Designing a minibinder against Campylobacter beta-lactamase

The target is a beta-lactamase from Campylobacter: MLKIILFLFLVFGVSYADKIDDLENSCDKGEAKACRDLAYMYEEGRGKVYKNKYKAIKFYKEACDKNDATACNRLGVIYRDGINVKKSYFKAKKYFDKACDLGNDMGCIWERKLQKDKIEDILDGK

The starting binder is: QTLESFSLESLLEFLFSEPIIQGKPGSLTPERARRLLRAVDRAAAREGDSNPELVREIKRRIARAQ

The two are predicted to dock like this:
């Protein structure tokens, strides 16, 4: 049992370190999904990195700039809900709109809901 | 931001999604309805009304609901 646990630790430990370096290289080479996966790791503190809100958002932006619809949608959520940033209707709408244009149906739904909520706020005098 | 900043499409999508347009209870008061319909008319004047049948139908449903 102990030998199996030590073996798993060595294999998984090396695998995680290689995965982060591989993702960074792939992201630098323009692979949008690699940028998104790297952003997720910094957001959650996985793959032997501590949570880093600035790097998470940085890499989500890189992925979205490279037309990853899922990353664009996640940025929409981040700015809609103020996840480690100040809430921003303008930024949330921008990112959901791009996610929608790239074929993410949830981006289309949230972009429309943000517009509806904003019209309601204006009508309520808020 | 004001209602004048919204496109005709956005205003129509909002109105079409309103529960009272679908025969359901909603919060759309006569005053709010008038404000929205004025914004629709102004947007149509700016952009051209690409869907006049939809605008007429929404107006009929709002009038019936009030």

All structures and binding effects here are model predictions, so experiments might show something different.

1. Problem: If binder Glu4 to Tyr were adopted, would it be worth keeping? Solution: No, predicted binding declines. This loop position trades a negative charge for an aromatic ring, but neither the variant nor its parent, the starting binder, docks convincingly, so no contact explains the decline.

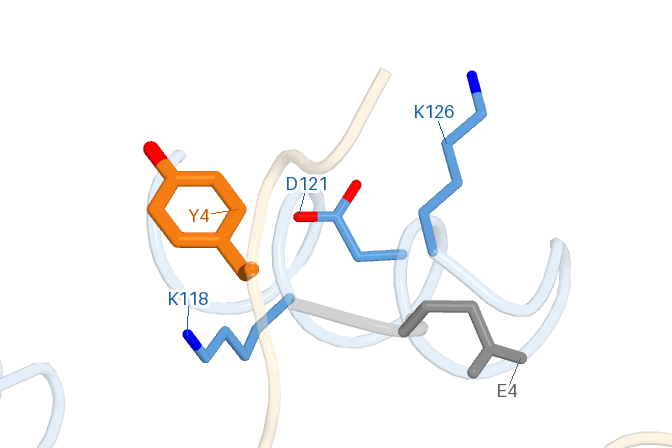
Glu4 to Tyr near target Lys118, Asp121 and Lys126, with the old side chain gray, the new one orange and target residues blue. Here and below, any dashes link polar atoms that lie close in one sampled model; only those that persist from model to model count as bonds in the text.

2. Problem: Does Val55 to Ala, in the binder's fourth helix, compromise recognition of the target? Solution: Yes, predicted recognition suffers. Alanine favors helices but offers less hydrophobic bulk. With the binding mode still uncertain, the cause is unclear.

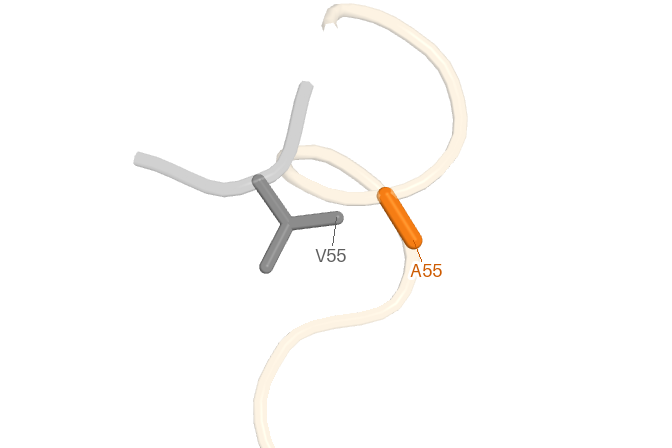
Val55 to Ala, with no target residue near enough to draw.

3. Problem: Does Leu36 to Trp, in the binder's third helix, improve recognition? Solution: No, it worsens in the model. The large indole ring brings no dependable docking, so there are no contacts to interpret.

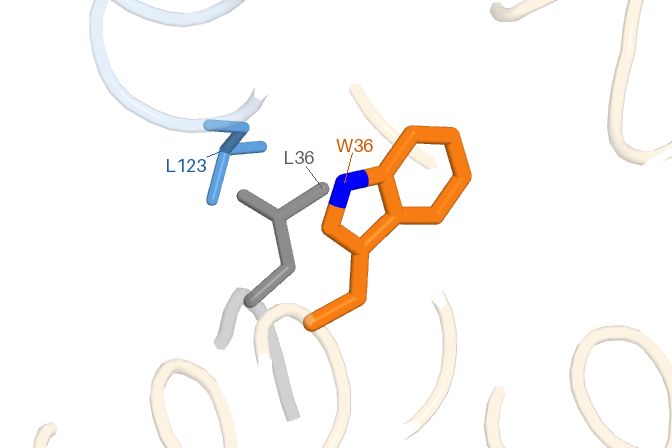
Leu36 to Trp beside target Leu123.

4. Problem: Leu11 to Met, in the binder's first helix, would impair recognition. True? Solution: True, as computed. Methionine is hydrophobic like leucine and more flexible, but neither design settles on the target, and the reason for the loss remains open.

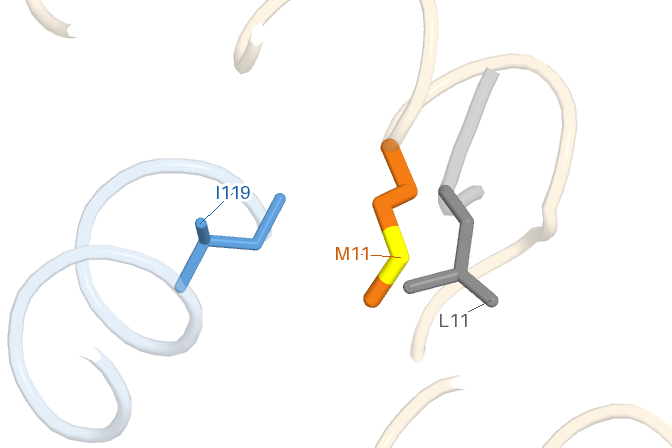
Leu11 to Met beside target Ile119.

5. Problem: What happens to affinity when Arg32 to Gln enters the binder's third helix? Solution: Predicted affinity falls. The mutation removes a positive charge, although no partner for that charge can be identified in so uncertain a complex.

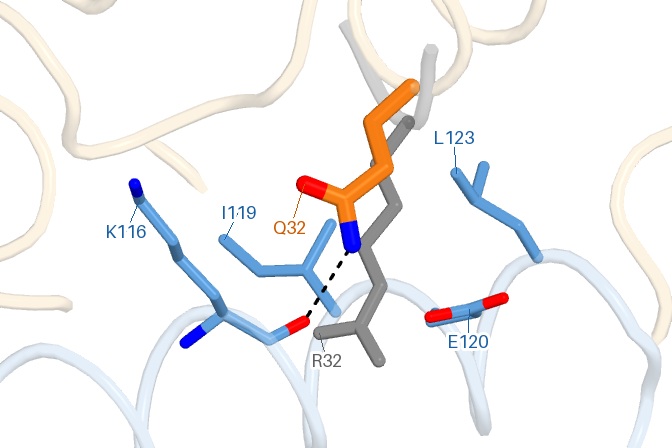
Arg32 to Gln near target Lys116, Ile119, Glu120 and Leu123.

6. Problem: Does Leu3 to Val, in the binder's opening loop, sacrifice binding strength? Solution: Yes, modelled strength drops. The side chain becomes shorter, but docking is unreliable before and after, leaving the drop unexplained.

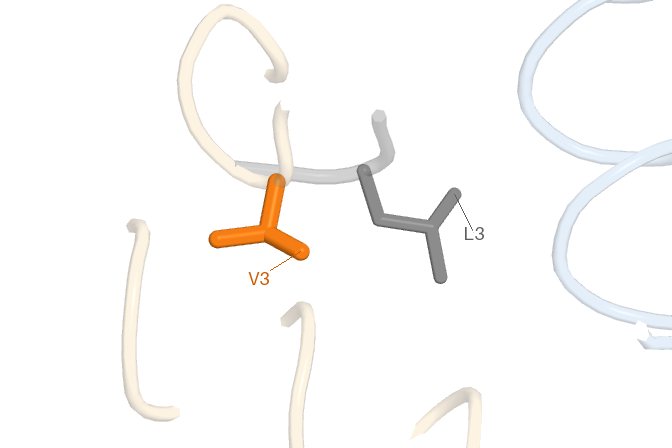
Leu3 to Val, with no target residue within drawing range.

7. Problem: Would Phe6 to Asp, in the same loop, be worth keeping? Solution: No, binding is expected to decline. A small acid replaces a hydrophobic ring, and the binder still finds no convincing position.

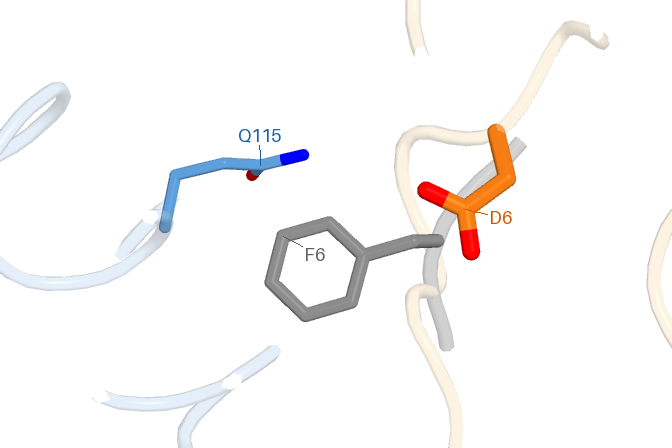
Phe6 to Asp beside target Gln115.

8. Problem: Does binder Arg32 to Tyr compromise recognition? Solution: Yes, predicted recognition weakens. Both neutral replacements fare worse than arginine, which suggests that the charge matters, though these uncertain complexes cannot confirm it.

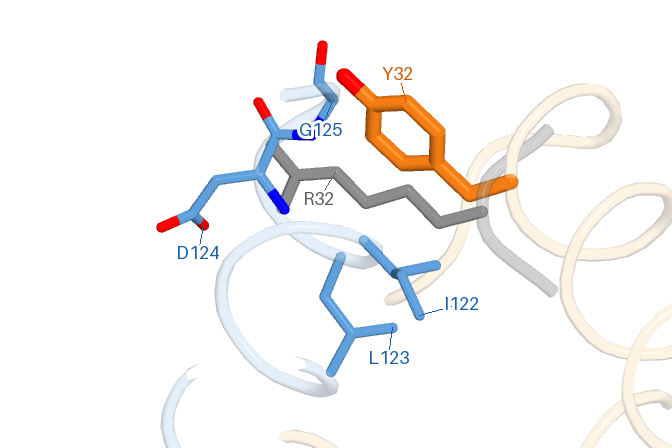
Arg32 to Tyr near target Ile122, Leu123, Asp124 and Gly125.

9. Problem: Does binder Phe6 to Glu confer improved recognition? Solution: No, computed recognition worsens. The longer acid fails as the shorter one does, perhaps because both give up hydrophobic surface. No trustworthy contacts support that inference, and the starting binder remains the parent.

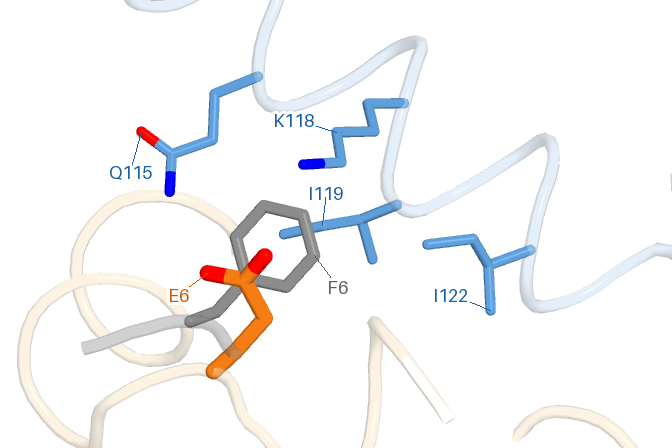
Phe6 to Glu near target Gln115, Lys118, Ile119 and Ile122.

10. Problem: Ala39 to Leu, in the binder's third helix, would impair recognition. True? Solution: Not true; predicted recognition improves. The alanine design has no clear binding mode, whereas this variant docks with Leu39 against target Ile122. The longer hydrophobic side chain plausibly reaches a nonpolar surface that a methyl group cannot. This variant becomes the parent.

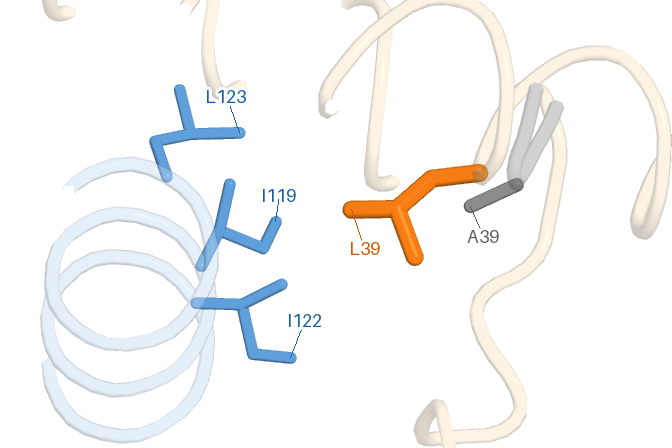
Ala39 to Leu near target Ile119, Ile122 and Leu123.

11. Problem: What happens to affinity with binder Leu36 to Ile? Solution: Modelled affinity falls. Both isomers rest against target Leu123. Elsewhere, binder Ser10 gains a hydrogen bond to target Gln115, while binder Leu11 loses its packing against target Ile119. Branching nearer the backbone may shift the fit, costing more in hydrophobic contact than the hydrogen bond returns.

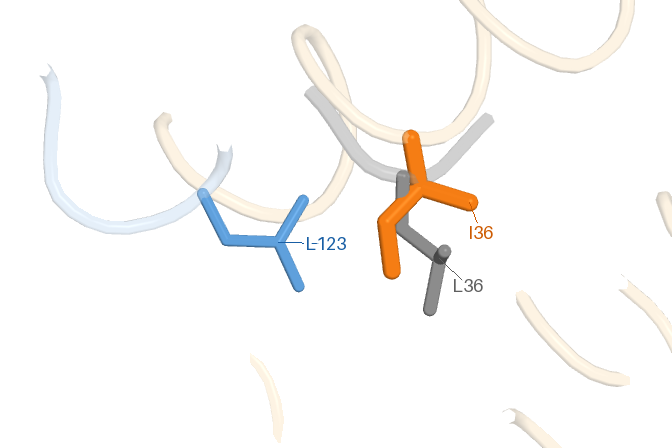
Leu36 to Ile beside target Leu123.

12. Problem: Does binder Leu36 to Lys sacrifice binding strength? Solution: Yes, predicted strength falls sharply. The parent's leucine lies against target Leu123, but with lysine the binder no longer docks reliably at all. A charge is probably costly against this nonpolar surface. Since tryptophan and isoleucine also lose to leucine, shape seems to matter alongside hydrophobicity.

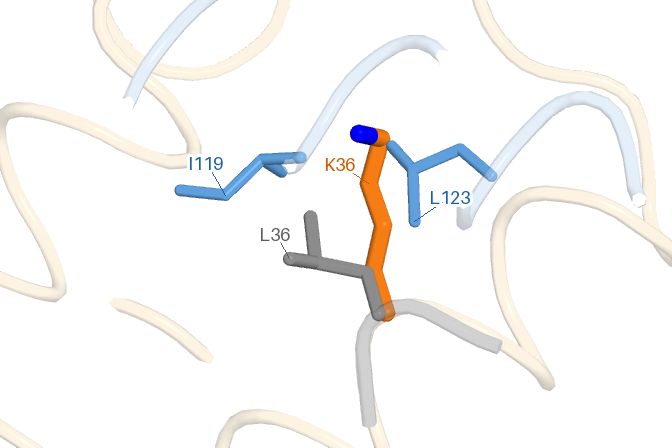
Leu36 to Lys near target Ile119 and Leu123.

13. Problem: If binder Glu4 to Tyr were adopted in the present parent, would it be worth keeping? Solution: Yes, predicted binding improves. Glu4 touches target Tyr89, Lys118 and Ile122 and forms a salt bridge with Lys118. Tyrosine gives up the bridge, keeps all three neighbors and adds target Phe90. Binder Thr2 now also meets Phe90, and binder Phe6 meets target Gln115. The ring apparently suits this aromatic and aliphatic patch better than a charge does. The same mutation hurts the starting binder, so its benefit seems to depend on the docking that comes with Leu39. This variant is the new parent.

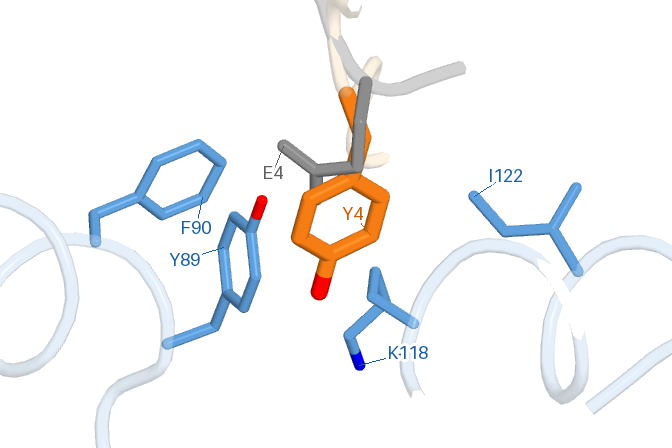
Glu4 to Tyr among target Tyr89, Phe90, Lys118 and Ile122.

14. Problem: Does Ser10 to Ile, in the binder's first helix, compromise recognition? Solution: No, computed recognition improves. Serine only grazes target Gln115 and Ile119, while isoleucine nestles against Arg112, Gln115 and Lys116. These residues have polar tips, but their carbon-rich stems can support a hydrophobic neighbor, which probably explains the gain. Binder Glu13 also acquires a salt bridge with target Lys116, and binder Leu39 reaches target Ile119. The mutation is carried forward into the parent.

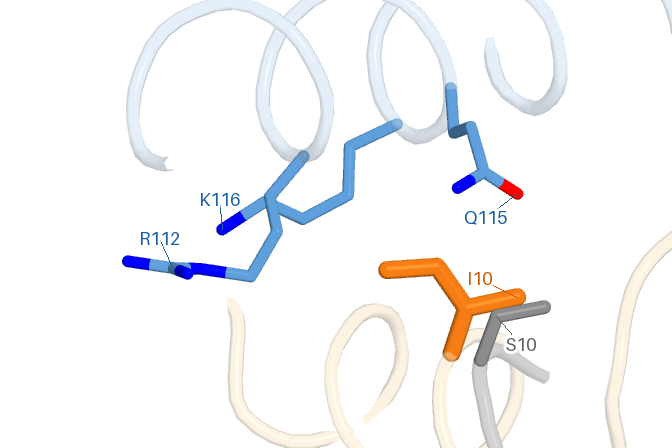
Ser10 to Ile against target Arg112, Gln115 and Lys116.

15. Problem: Does Glu9 to Asp, also in the first helix, improve recognition? Solution: No, predicted recognition is essentially unaffected. Glutamate has no lasting contact with the target, and aspartate merely brushes target Arg112. Keeping the charge at such a peripheral position seems to change little, and the parent retains Glu9.

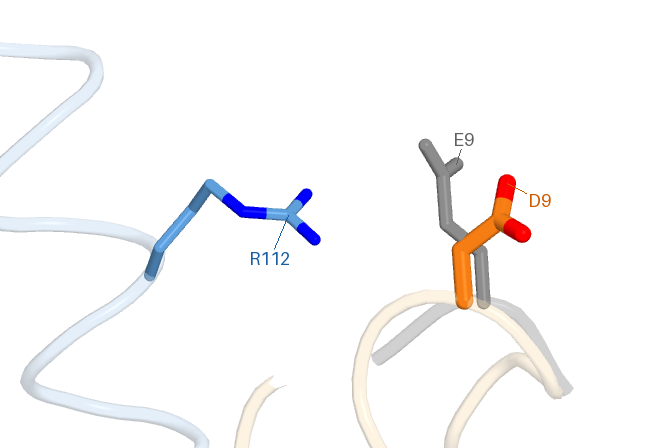
Glu9 to Asp beside target Arg112.

16. Problem: Glu13 to Lys, in the binder's first helix, would impair recognition. True? Solution: True, the model predicts a loss. Glu13 forms salt bridges with target Arg112 and Lys116 and lies along Lys116. Lysine forfeits these contacts and places a positive charge near Arg112. Binder Ile10 also loses Arg112 and Lys116, and binder Leu39 loses target Ile119, suggesting that the charge reversal loosens the wider interface. Glu13 stays.

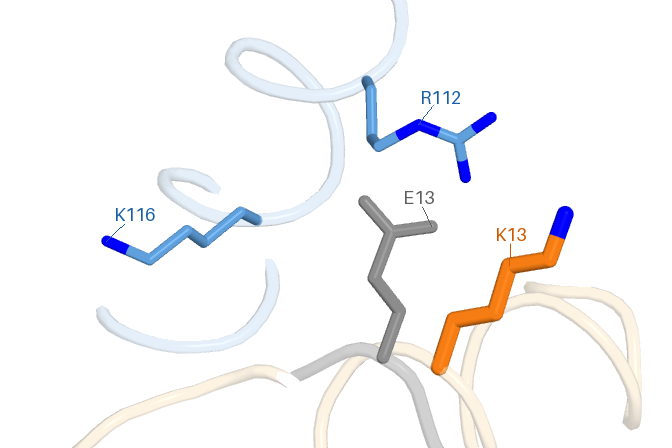
Glu13 to Lys near target Arg112 and Lys116.

17. Problem: What happens to affinity when Arg35 to Ser enters the binder's third helix? Solution: Predicted affinity holds about steady. Arginine leans on target Leu123 and hydrogen bonds to its backbone, while serine keeps only the packing. The hydrogen bond apparently adds little, perhaps because water can replace it. The parent keeps Arg35.

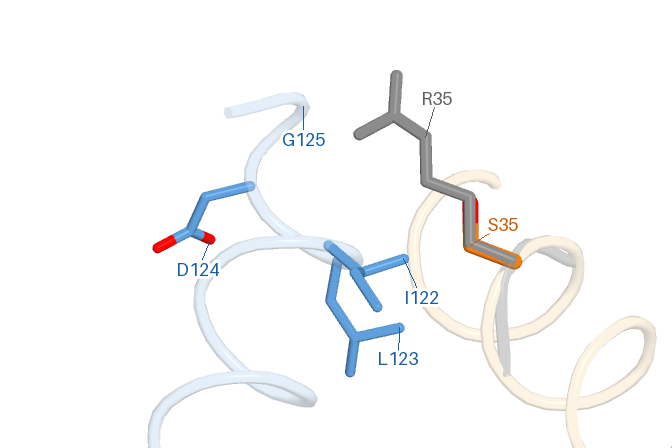
Arg35 to Ser near target Ile122, Leu123, Asp124 and Gly125.

The best design is variant 14, which combines Ala39 to Leu, Glu4 to Tyr and Ser10 to Ile. It is predicted to bind far better than the starting binder, with a confidently modelled interface. Its sequence is: QTLYSFSLEILLEFLFSEPIIQGKPGSLTPERARRLLRLVDRAAAREGDSNPELVREIKRRIARAQ

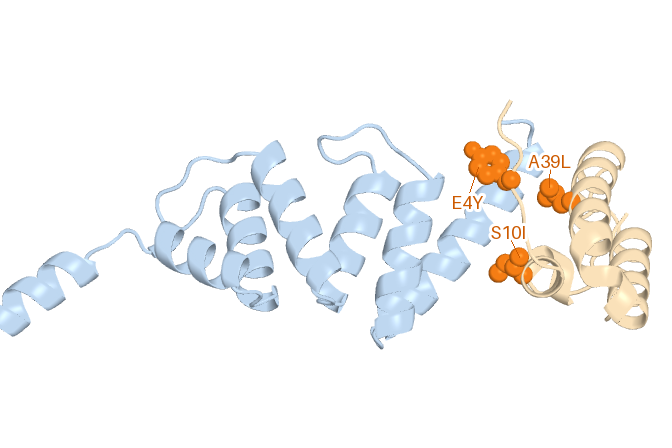
The whole final complex, with the target pale blue, the binder pale orange and the side chains that differ from the start as orange spheres.

What does this target want from a binder? The predictions favor hydrophobic cover for its helical Ile119, Ile122 and Leu123. In the best design, binder Leu11 and Leu39 meet Ile119, Leu36 meets Leu123, and Phe14 spans both. The binder's opening loop extends that cover with aromatic rings: Tyr4 reaches target Tyr89, Phe90, Lys118 and Ile122, while Phe6 lies against Gln115, Lys118, Ile119 and Ile122. Binder position 10 favors a hydrophobic side chain such as isoleucine along target Arg112, Gln115 and Lys116.

Around this core, the predictions favor complementary charges: an acid at binder position 13 for target Arg112 and Lys116, and arginine at 32, which forms salt bridges with target Glu120 and Asp124. Binder positions 9 and 35 tolerate the replacements tried. The predictions argue against lysine at 13 and any tested substitute for Leu36, above all lysine. Acids at 6 and neutral residues at 32 also look unfavorable, though that evidence comes from poorly docked designs, and position 4 shows that such verdicts can change once a binder is seated.